Designing a minibinder for an Alcanivoracaceae HEPN domain-containing protein

This site poses a problem of mixed chemistry. Aromatic rings lie among arginines, acidic side chains and backbone groups from both ends of the target chain, so a binder has to cover greasy surfaces while compensating polar groups for the water it displaces. The target is a HEPN domain-containing protein from Alcanivoracaceae, and the binder is a 63-residue miniprotein with two helices. All structures and binding changes here come from a computational model that evaluates predicted interfaces, and none is measured.

Target sequence: MSRMVRENEVSGLRERLYFARALLGQLTGEQAGATPTLRLALRGAVVFHLYSALVGLARQSARTYRVEGYESLFSLAALQQAFAQSGVEAPEMAILSQARQDRGDLIAWLDEQMQASLGAAGLARRPTPPSDANALNLLAEDNYAPLAEGDLDRLKQACERVAELIEHCVTYLDEW

Starting binder: SPFEGLSKKQLQNVYNASEFEFEEISEELASSDSSDEEREELREELAYLQAKMDYLEELIAQQ

Folding the sequences together gives this model.
Amino acid sequence: MSRMVRENEVSGLRERLYFARALLGQLTGEQAGATPTLRLALRGAVVFHLYSALVGLARQSARTYRVEGYESLFSLAALQQAFAQSGVEAPEMAILSQARQDRGDLIAWLDEQMQASLGAAGLARRPTPPSDANALNLLAEDNYAPLAEGDLDRLKQACERVAELIEHCVTYLDEW
Amino acid sequence: SPFEGLSKKQLQNVYNASEFEFEEISEELASSDSSDEEREELREELAYLQAKMDYLEELIAQQ
């Protein structure tokens, strides 16, 4: 029972990573020439799946260590707070918390991207609104900014960083 | 061993998590609802958890 539940949870984390990688493959492959709108939407989906994997990891850790109240928590910040309030120092949560605090870590970058996406600005860079005289032109053209320089490389590195973190944390949950 | 670099508090928390699991599996094993195959798997899990807890106790004692 508990072994099977643990195995399913780890498989679910890897599935979220797989979805992120599949969408990144679209961005670098078949959708390389797509509109800025579609490419920004795909970028946002990659970020979402990577963040969702991290939340899933933190929730699995909270269940394992019997951290009270985790069932209603769906952000890294809220889960980190729940561990702190319970006084539980799980090693996988320590790794995740340190990565979130390290300015140079891709995990911290992902956390910032998700926080920005939930705000009014969203993930997409918004162009200056066109004048009223250009309203018909707006309907005929995509007016979103293209992906920022280096974004594809950063997304690839973030996928690799999340994969590394998941497999590192799994070593504390592995059953021989 | 992934546990050798952990603090005493982290080791204690990992031990407590293993103990929670051990208790849950022991209760499931005591149930009459399990097949012989399921019961064997549960006993293997208990043996693993006991070995893990014994090892963690040694690491904690070295702190």

At the start, the binder's opening loop rests on target Y172. Its first helix runs past target E89, P91, Y65 and R66, and its second reaches target R3, R6 and W176. Substitutions are always in the binder, and each design is compared with the baseline, the best design so far.

What does Q10F+N13D+E21W+Y48F do to the starting binder?

Prediction: The set is predicted to be harmless, with no real gain, so the baseline stays. F10 spreads onto target A90, P91 and A94, and D13 keeps the hydrogen bond to the target E89 backbone. W21 trades a salt bridge with target R6 for contacts at M1 and T64. F48 still touches target W176 but lacks the hydroxyl to bond with D174. Gains and losses may cancel.

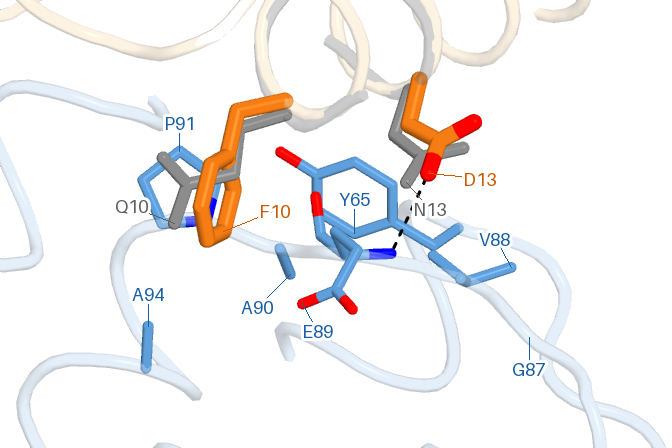
N13D and Q10F near target Y65, E89 and P91, with old side chains gray, new ones orange and target residues blue. The close-ups each come from a single predicted structure, whose polar contacts are dashed; the description keeps to bonds found in a majority of the models.

How does L6I+A17I+E21A+E28R fare?

Prediction: It is strongly disfavored by the calculation, which finds no reliable binding arrangement. In the baseline, binder L6 lies against target P91 and Y172, and binder A17 against target T64 and Y65. Branched isoleucines may fit these spots poorly, and A21 cannot pair with target R6, but the cause is uncertain.

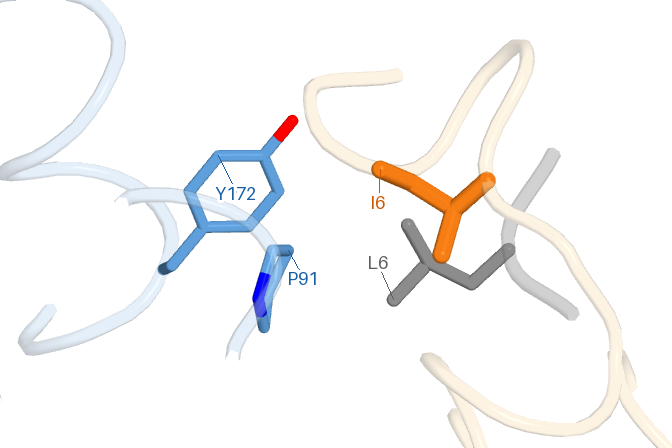
L6I beside target P91 and Y172.

What follows from N13D+F20Y+I25V+E41F?

Prediction: Predicted binding is improved, and this design becomes the baseline. Y20 touches target Y65 as well as R66, whereas F20 touched only R66. A tyrosine suits an aromatic and a cationic neighbor alike, which may explain some of the gain. D13 retains the bond to the target E89 backbone, while V25 and F41 only graze the target's N-terminus. No substitution can be credited alone.

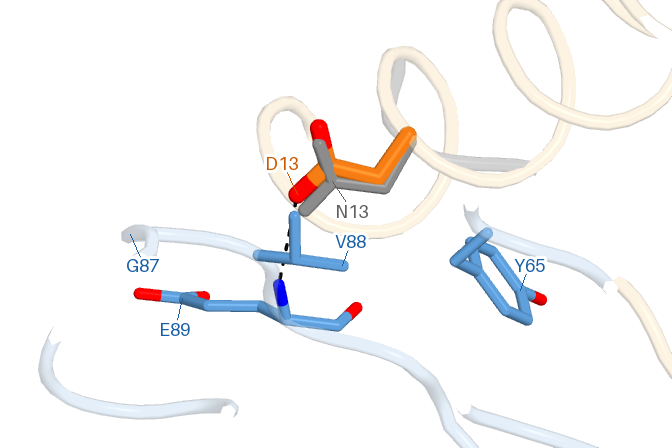
N13D among target Y65, G87, V88 and E89.

What is the effect of P2E+Q10S+E21F+E28D?

Prediction: These substitutions are predicted to destabilize the complex. E2 keeps proline's contacts with target Y172 but loses T171, and F21 gives up a hydrogen bond to target S2 and a salt bridge with R66. S10 bonds to the target E89 backbone and D28 pairs with target R6, apparently without making up the loss.

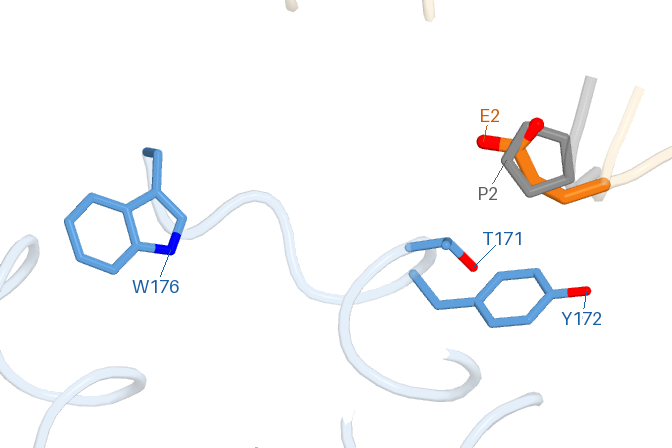
P2E near target T171, Y172 and W176.

How does P2V+E21S+E45D+Y55H compare with the baseline?

Prediction: It is superior by the score, and all four substitutions carry forward into a new baseline. V2 adds target E175 to its contacts with T171 and Y172. Small S21 bonds to the target M1 backbone, while binder E23 takes over the salt bridge with target R66. D45 keeps the salt bridge with target R6 and swaps the one with R3 for a backbone hydrogen bond. H55 stays against target W176. Shorter polar side chains plausibly let the target's N-terminus settle closer.

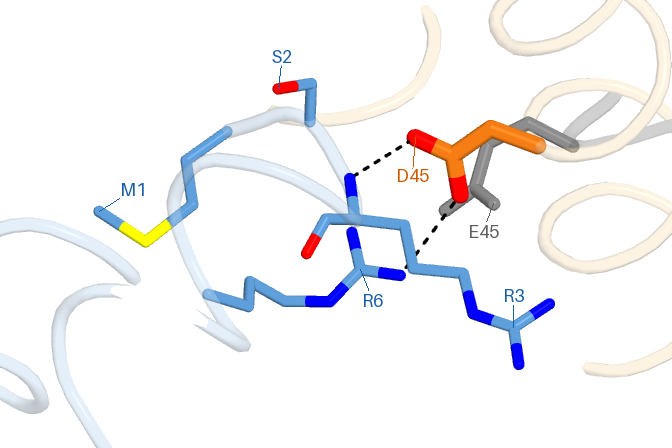
E45D beside target M1, S2, R3 and R6.

What happens with V2I+D13S+S21R+V25I?

Prediction: Predicted binding is reduced. R21 loses serine's bond to target M1 and finds no lasting partner, perhaps because the region is already rich in arginine. I25 leaves target S2. I2 still covers target T171 and Y172, and S13 still bonds to the E89 backbone, but the salt bridge from binder E23 to target R66 disappears.

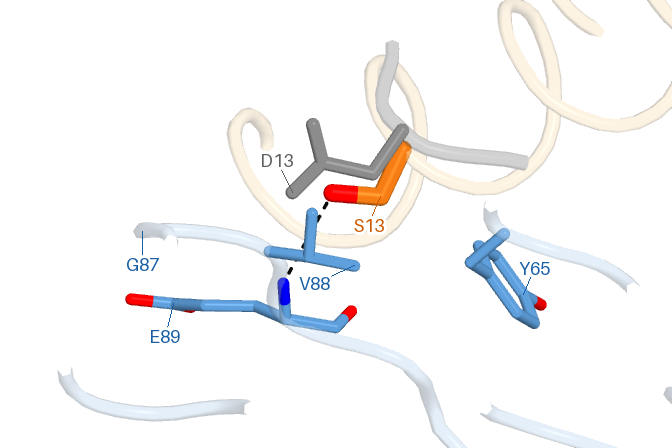
D13S among target Y65, G87, V88 and E89.

What does the model make of F3M+D13G+Y48W+K52G?

Prediction: The combination is predicted to be very harmful, and no dependable complex emerges. Baseline residues F3, Y48 and K52 all touch target W176, so that patch is altered from several sides at once. G13 has no side chain to offer target Y65 and V88, and the glycines may also loosen both helices.

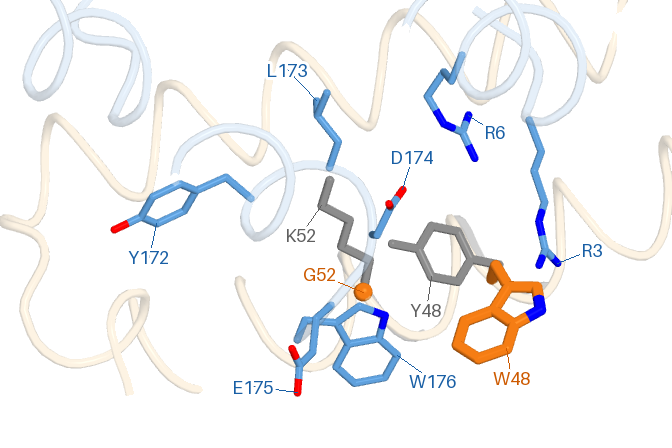
Y48W and K52G, overlaid on the baseline pose, near target L173, D174 and W176.

How does F3Y+F22Y+L42Y+Q63H turn out?

Prediction: Predicted binding is essentially unchanged, and the baseline is kept. Y3 preserves the ring contacts with target Y172 and W176 and adds hydrogen bonds to the target backbone at Y172 and E175, while binder Y48 loses its bond to target L173. The other substituted positions have little or no target contact before or after.

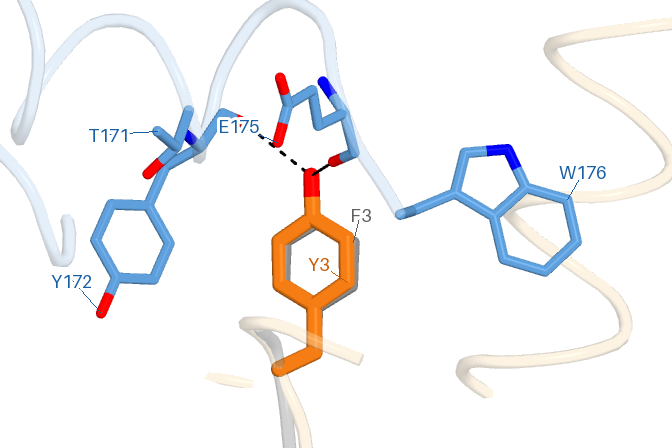
F3Y near target Y172, E175 and W176.

What comes of L6F+S21V+F41D+D45E?

Prediction: This design is far inferior by the score. V21 cannot make serine's hydrogen bond to target M1, and D41 gives up the contacts that F41 makes with target R3 and M4 in this baseline. E45 still pairs with target R6 but loses the R3 backbone bond. F6 keeps leucine's partners, so a weaker hold on the target's N-terminus is the likelier explanation.

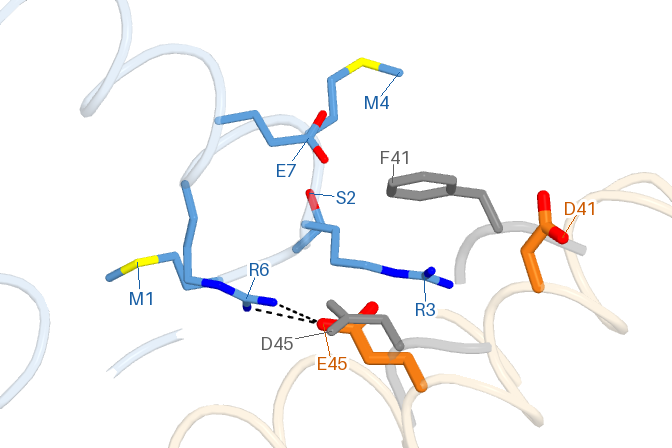
D45E and F41D near target R3, M4 and R6.

Where does E24V+D45E+Y48V+A51M stand?

Prediction: It is disfavored by the calculation. V24 loses the acid's salt bridge with target R66 and its bond to the M1 backbone. V48 hardly reaches target W176 and cannot bond to L173 as tyrosine does, and E45 again misses the target R3 backbone. A new backbone bond between M51 and target W176 seems too little compensation.

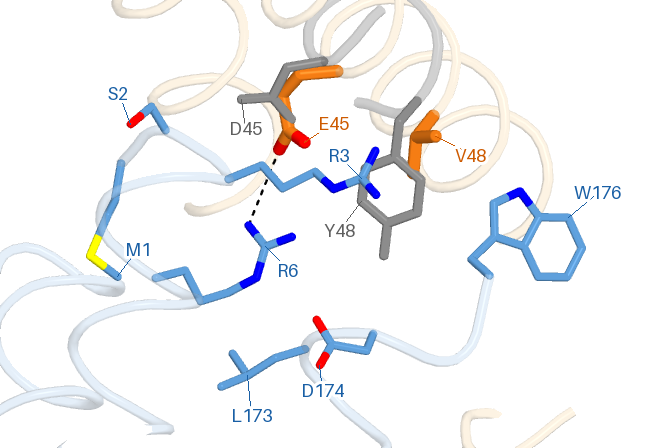
D45E and Y48V with target R3, R6, L173 and W176.

What does F3K+V14L+A51V+K52R do?

Prediction: The set is predicted to be harmful. The binder shifts position, with L14 leaving target P91 for W176 and V51 almost losing W176. R52 keeps its contact with that ring. K3 still touches target Y172 and W176 and gains backbone bonds, yet binder V2 leaves target T171 and binder A17 leaves T64. The larger side chains at 14 and 51 may disturb the fit.

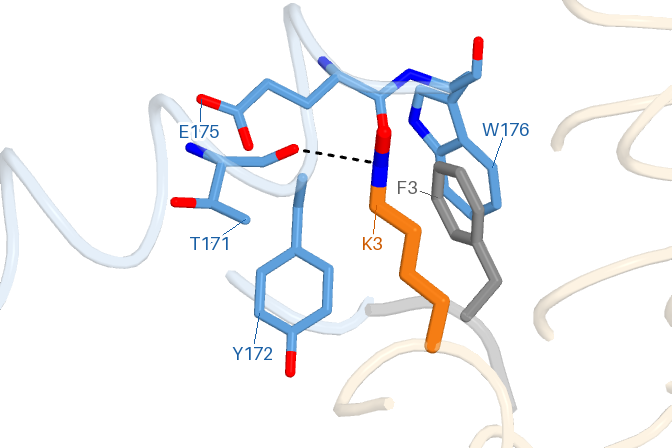
F3K near target T171, Y172, E175 and W176.

What is the result of K9R+S21A+E23R+Y48M?

Prediction: Predicted binding is sharply reduced. R23 puts a positive charge beside target R66 in place of a salt bridge, and binder E24 loses its bridge there too, making repulsion a plausible cause. A21 drops the bond to target M1, and M48 leaves target L173 and W176 for R3. R9 reproduces lysine's contacts with target G87 and E89.

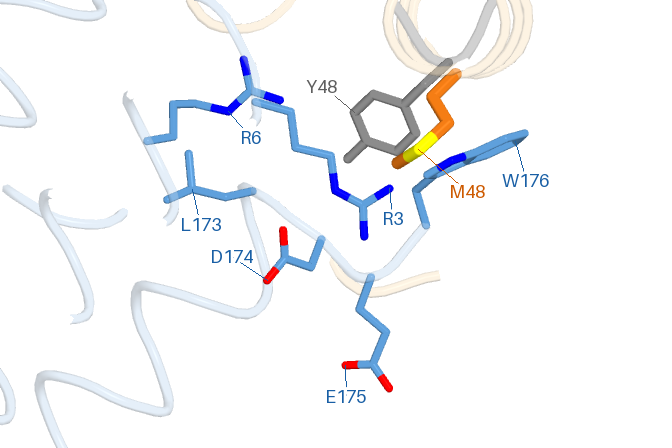
Y48M with target R3, L173 and W176.

How does the complex respond to V14L+S21T+E23T+F41Y?

Prediction: The substitutions are predicted to destabilize it. L14 keeps target Y65 but again loses P91. T21 bonds to target R66 instead of M1, and T23 loses the salt bridge with R66. A neutral hydroxyl is probably a poor replacement for that charge pair. Y41 moves from target R3 and M4 to M1.

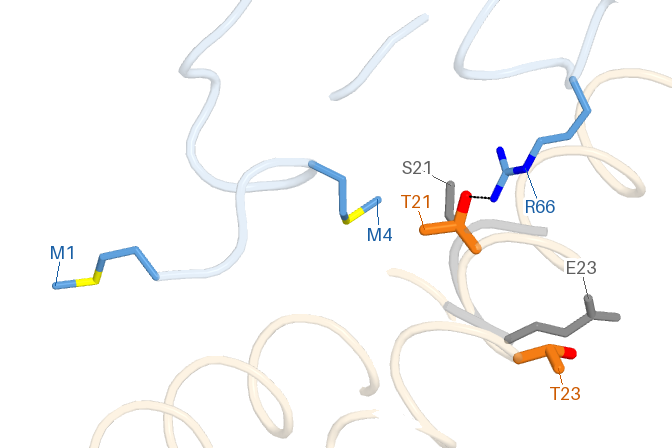
S21T and E23T near target M1, M4 and R66.

What is expected of A17S+Y20R+E24K+L42M?

Prediction: The calculation heavily disfavors it and cannot place the binder with confidence. Baseline Y20 and E24 both engage target R66, so making both positions positive probably replaces attraction with repulsion. S17 also makes the small contact with target T64 and Y65 more polar.

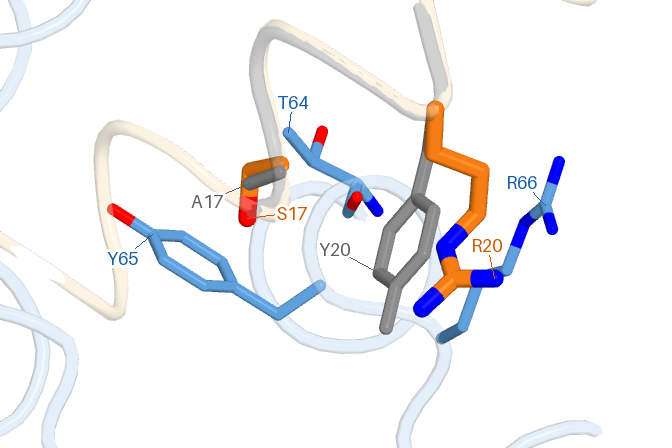
A17S and Y20R, overlaid on the baseline pose, near target T64, Y65 and R66.

What about K9D+S21L+E24L+D45A?

Prediction: These substitutions are predicted to be severely harmful, leaving no trustworthy model of the complex. They remove the side chains that bond to the backbone at target G87, M1 and R3, along with salt bridges to R66 and R6. D9 would also bring an acid close to target E89. Any of these changes could contribute.

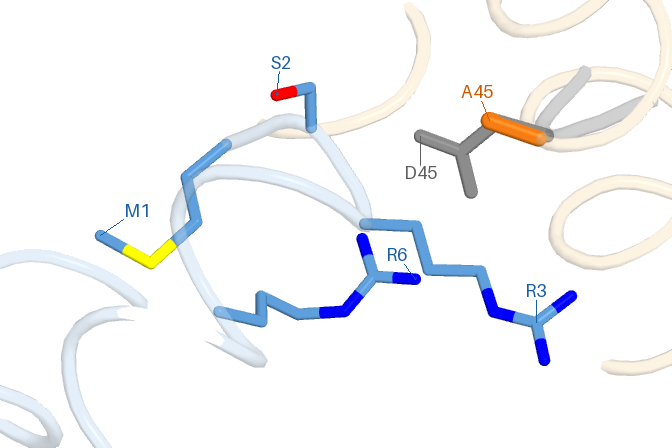
D45A, overlaid on the baseline pose, near target R3 and R6.

How does V2L+E23A+E24A+A51K perform?

Prediction: By the score it is much inferior. The alanines erase the salt bridges to target R66, and K51 loses alanine's contact with target W176. L2 still touches target T171 and Y172, but binder F3 leaves W176 and binder L6 leaves Y172. Both the charged and aromatic patches appear to suffer.

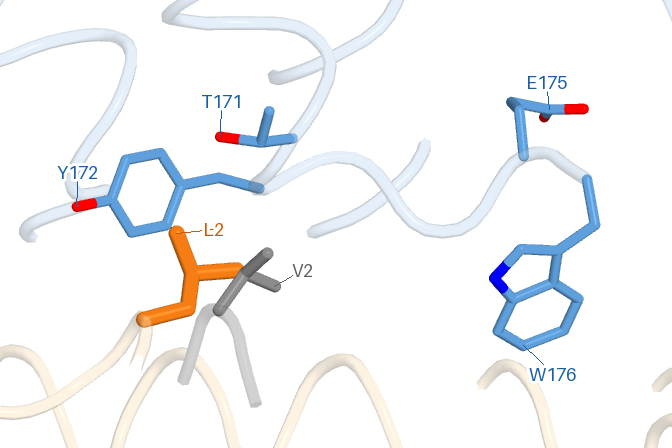
V2L near target T171, Y172, E175 and W176.

What does Q10N+Y20W+E28H+A51Y bring?

Prediction: Predicted binding is greatly reduced. W20 still touches target Y65 and R66, Y51 still touches W176, and N10 bonds to the E89 backbone. H28 loses only a faint contact with target S2, and binder E23 loses its bridge to target R66. The larger rings may crowd the interface, but the contacts do not explain so large a drop.

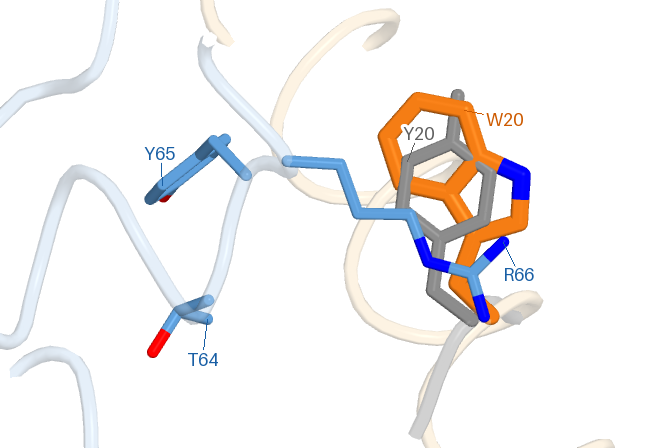
Y20W beside target T64, Y65 and R66.

What happens under V2Y+F3E+D13L+E24I?

Prediction: The set is predicted to destabilize the complex severely, with no credible bound arrangement. E3 puts a charge where a ring lay against target Y172 and W176. Conversely, L13 and I24 put hydrocarbon where acids met the target E89 backbone and R66. The chemistry is probably mismatched in both directions.

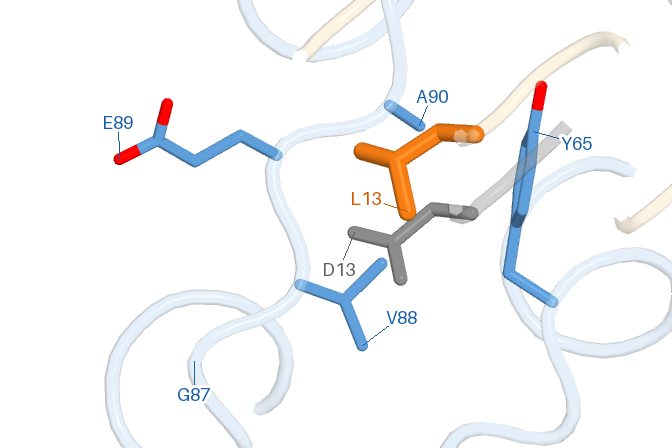
D13L among target Y65, V88 and E89.

How does S1I+F3M+V14I+H55Y compare?

Prediction: It is strongly disfavored by the calculation. I1 loses target W176, and M3 loses both Y172 and W176, suggesting that the opening loop has lost its grip. I14 and Y55 keep their predecessors' partners, but binder Y20 leaves target Y65, and binder E23 and Y48 lose their bonds to target R66 and L173.

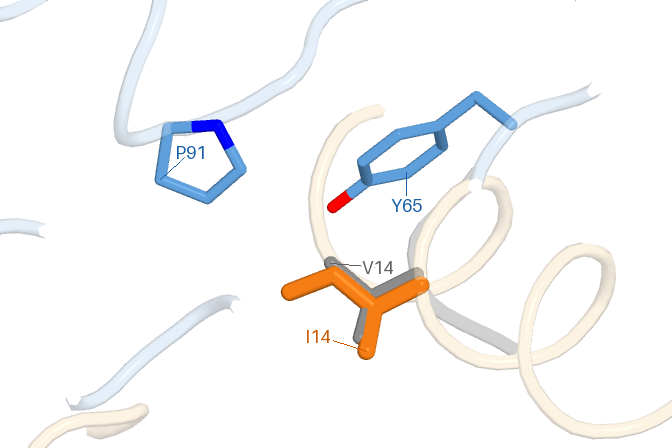
V14I beside target Y65 and P91.

The best design overall combines N13D+F20Y+I25V+E41F with P2V+E21S+E45D+Y55H. Its predicted binding is greatly improved over the start, and its interface is modelled with confidence.

Final binder: SVFEGLSKKQLQDVYNASEYSFEEVSEELASSDSSDEEREFLREDLAYLQAKMDHLEELIAQQ

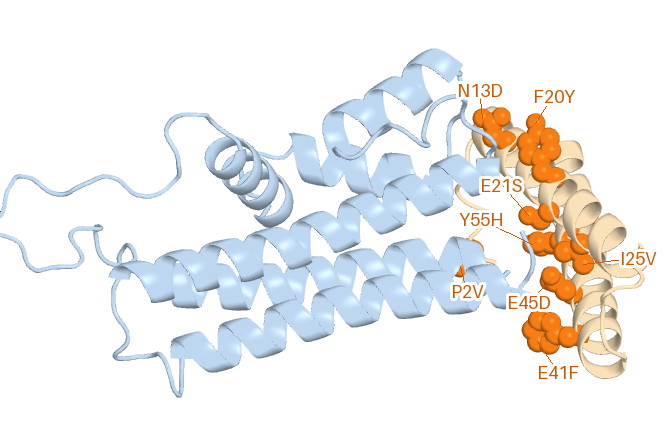
The whole final complex, with the target pale blue, the binder pale orange and side chains that differ from the start as orange spheres.

Because the substitutions come in groups, what this target wants is inferred from recurring patterns. Around target Y172 and W176, the predictions favor a compact nonpolar residue at binder position 2, phenylalanine or tyrosine at 3 and 48, and alanine at 51. Along target E89, P91 and Y65, they favor keeping binder K9, L6, V14 and A17, with a short polar side chain such as aspartate at 13 to meet the backbone.

Near target R66, the predictions favor tyrosine at binder position 20 and glutamates at 23 and 24. At the target's N-terminus, they favor binder S21 and D45 for backbone hydrogen bonds, with D45 also pairing with target R6 and binder F41 covering target R3 and M4. They disfavor designs that put positive charge near target R66, strip the acids facing its arginines, remove the rings at binder positions 3 and 48, or enlarge the side chains at 14, 17 and 51.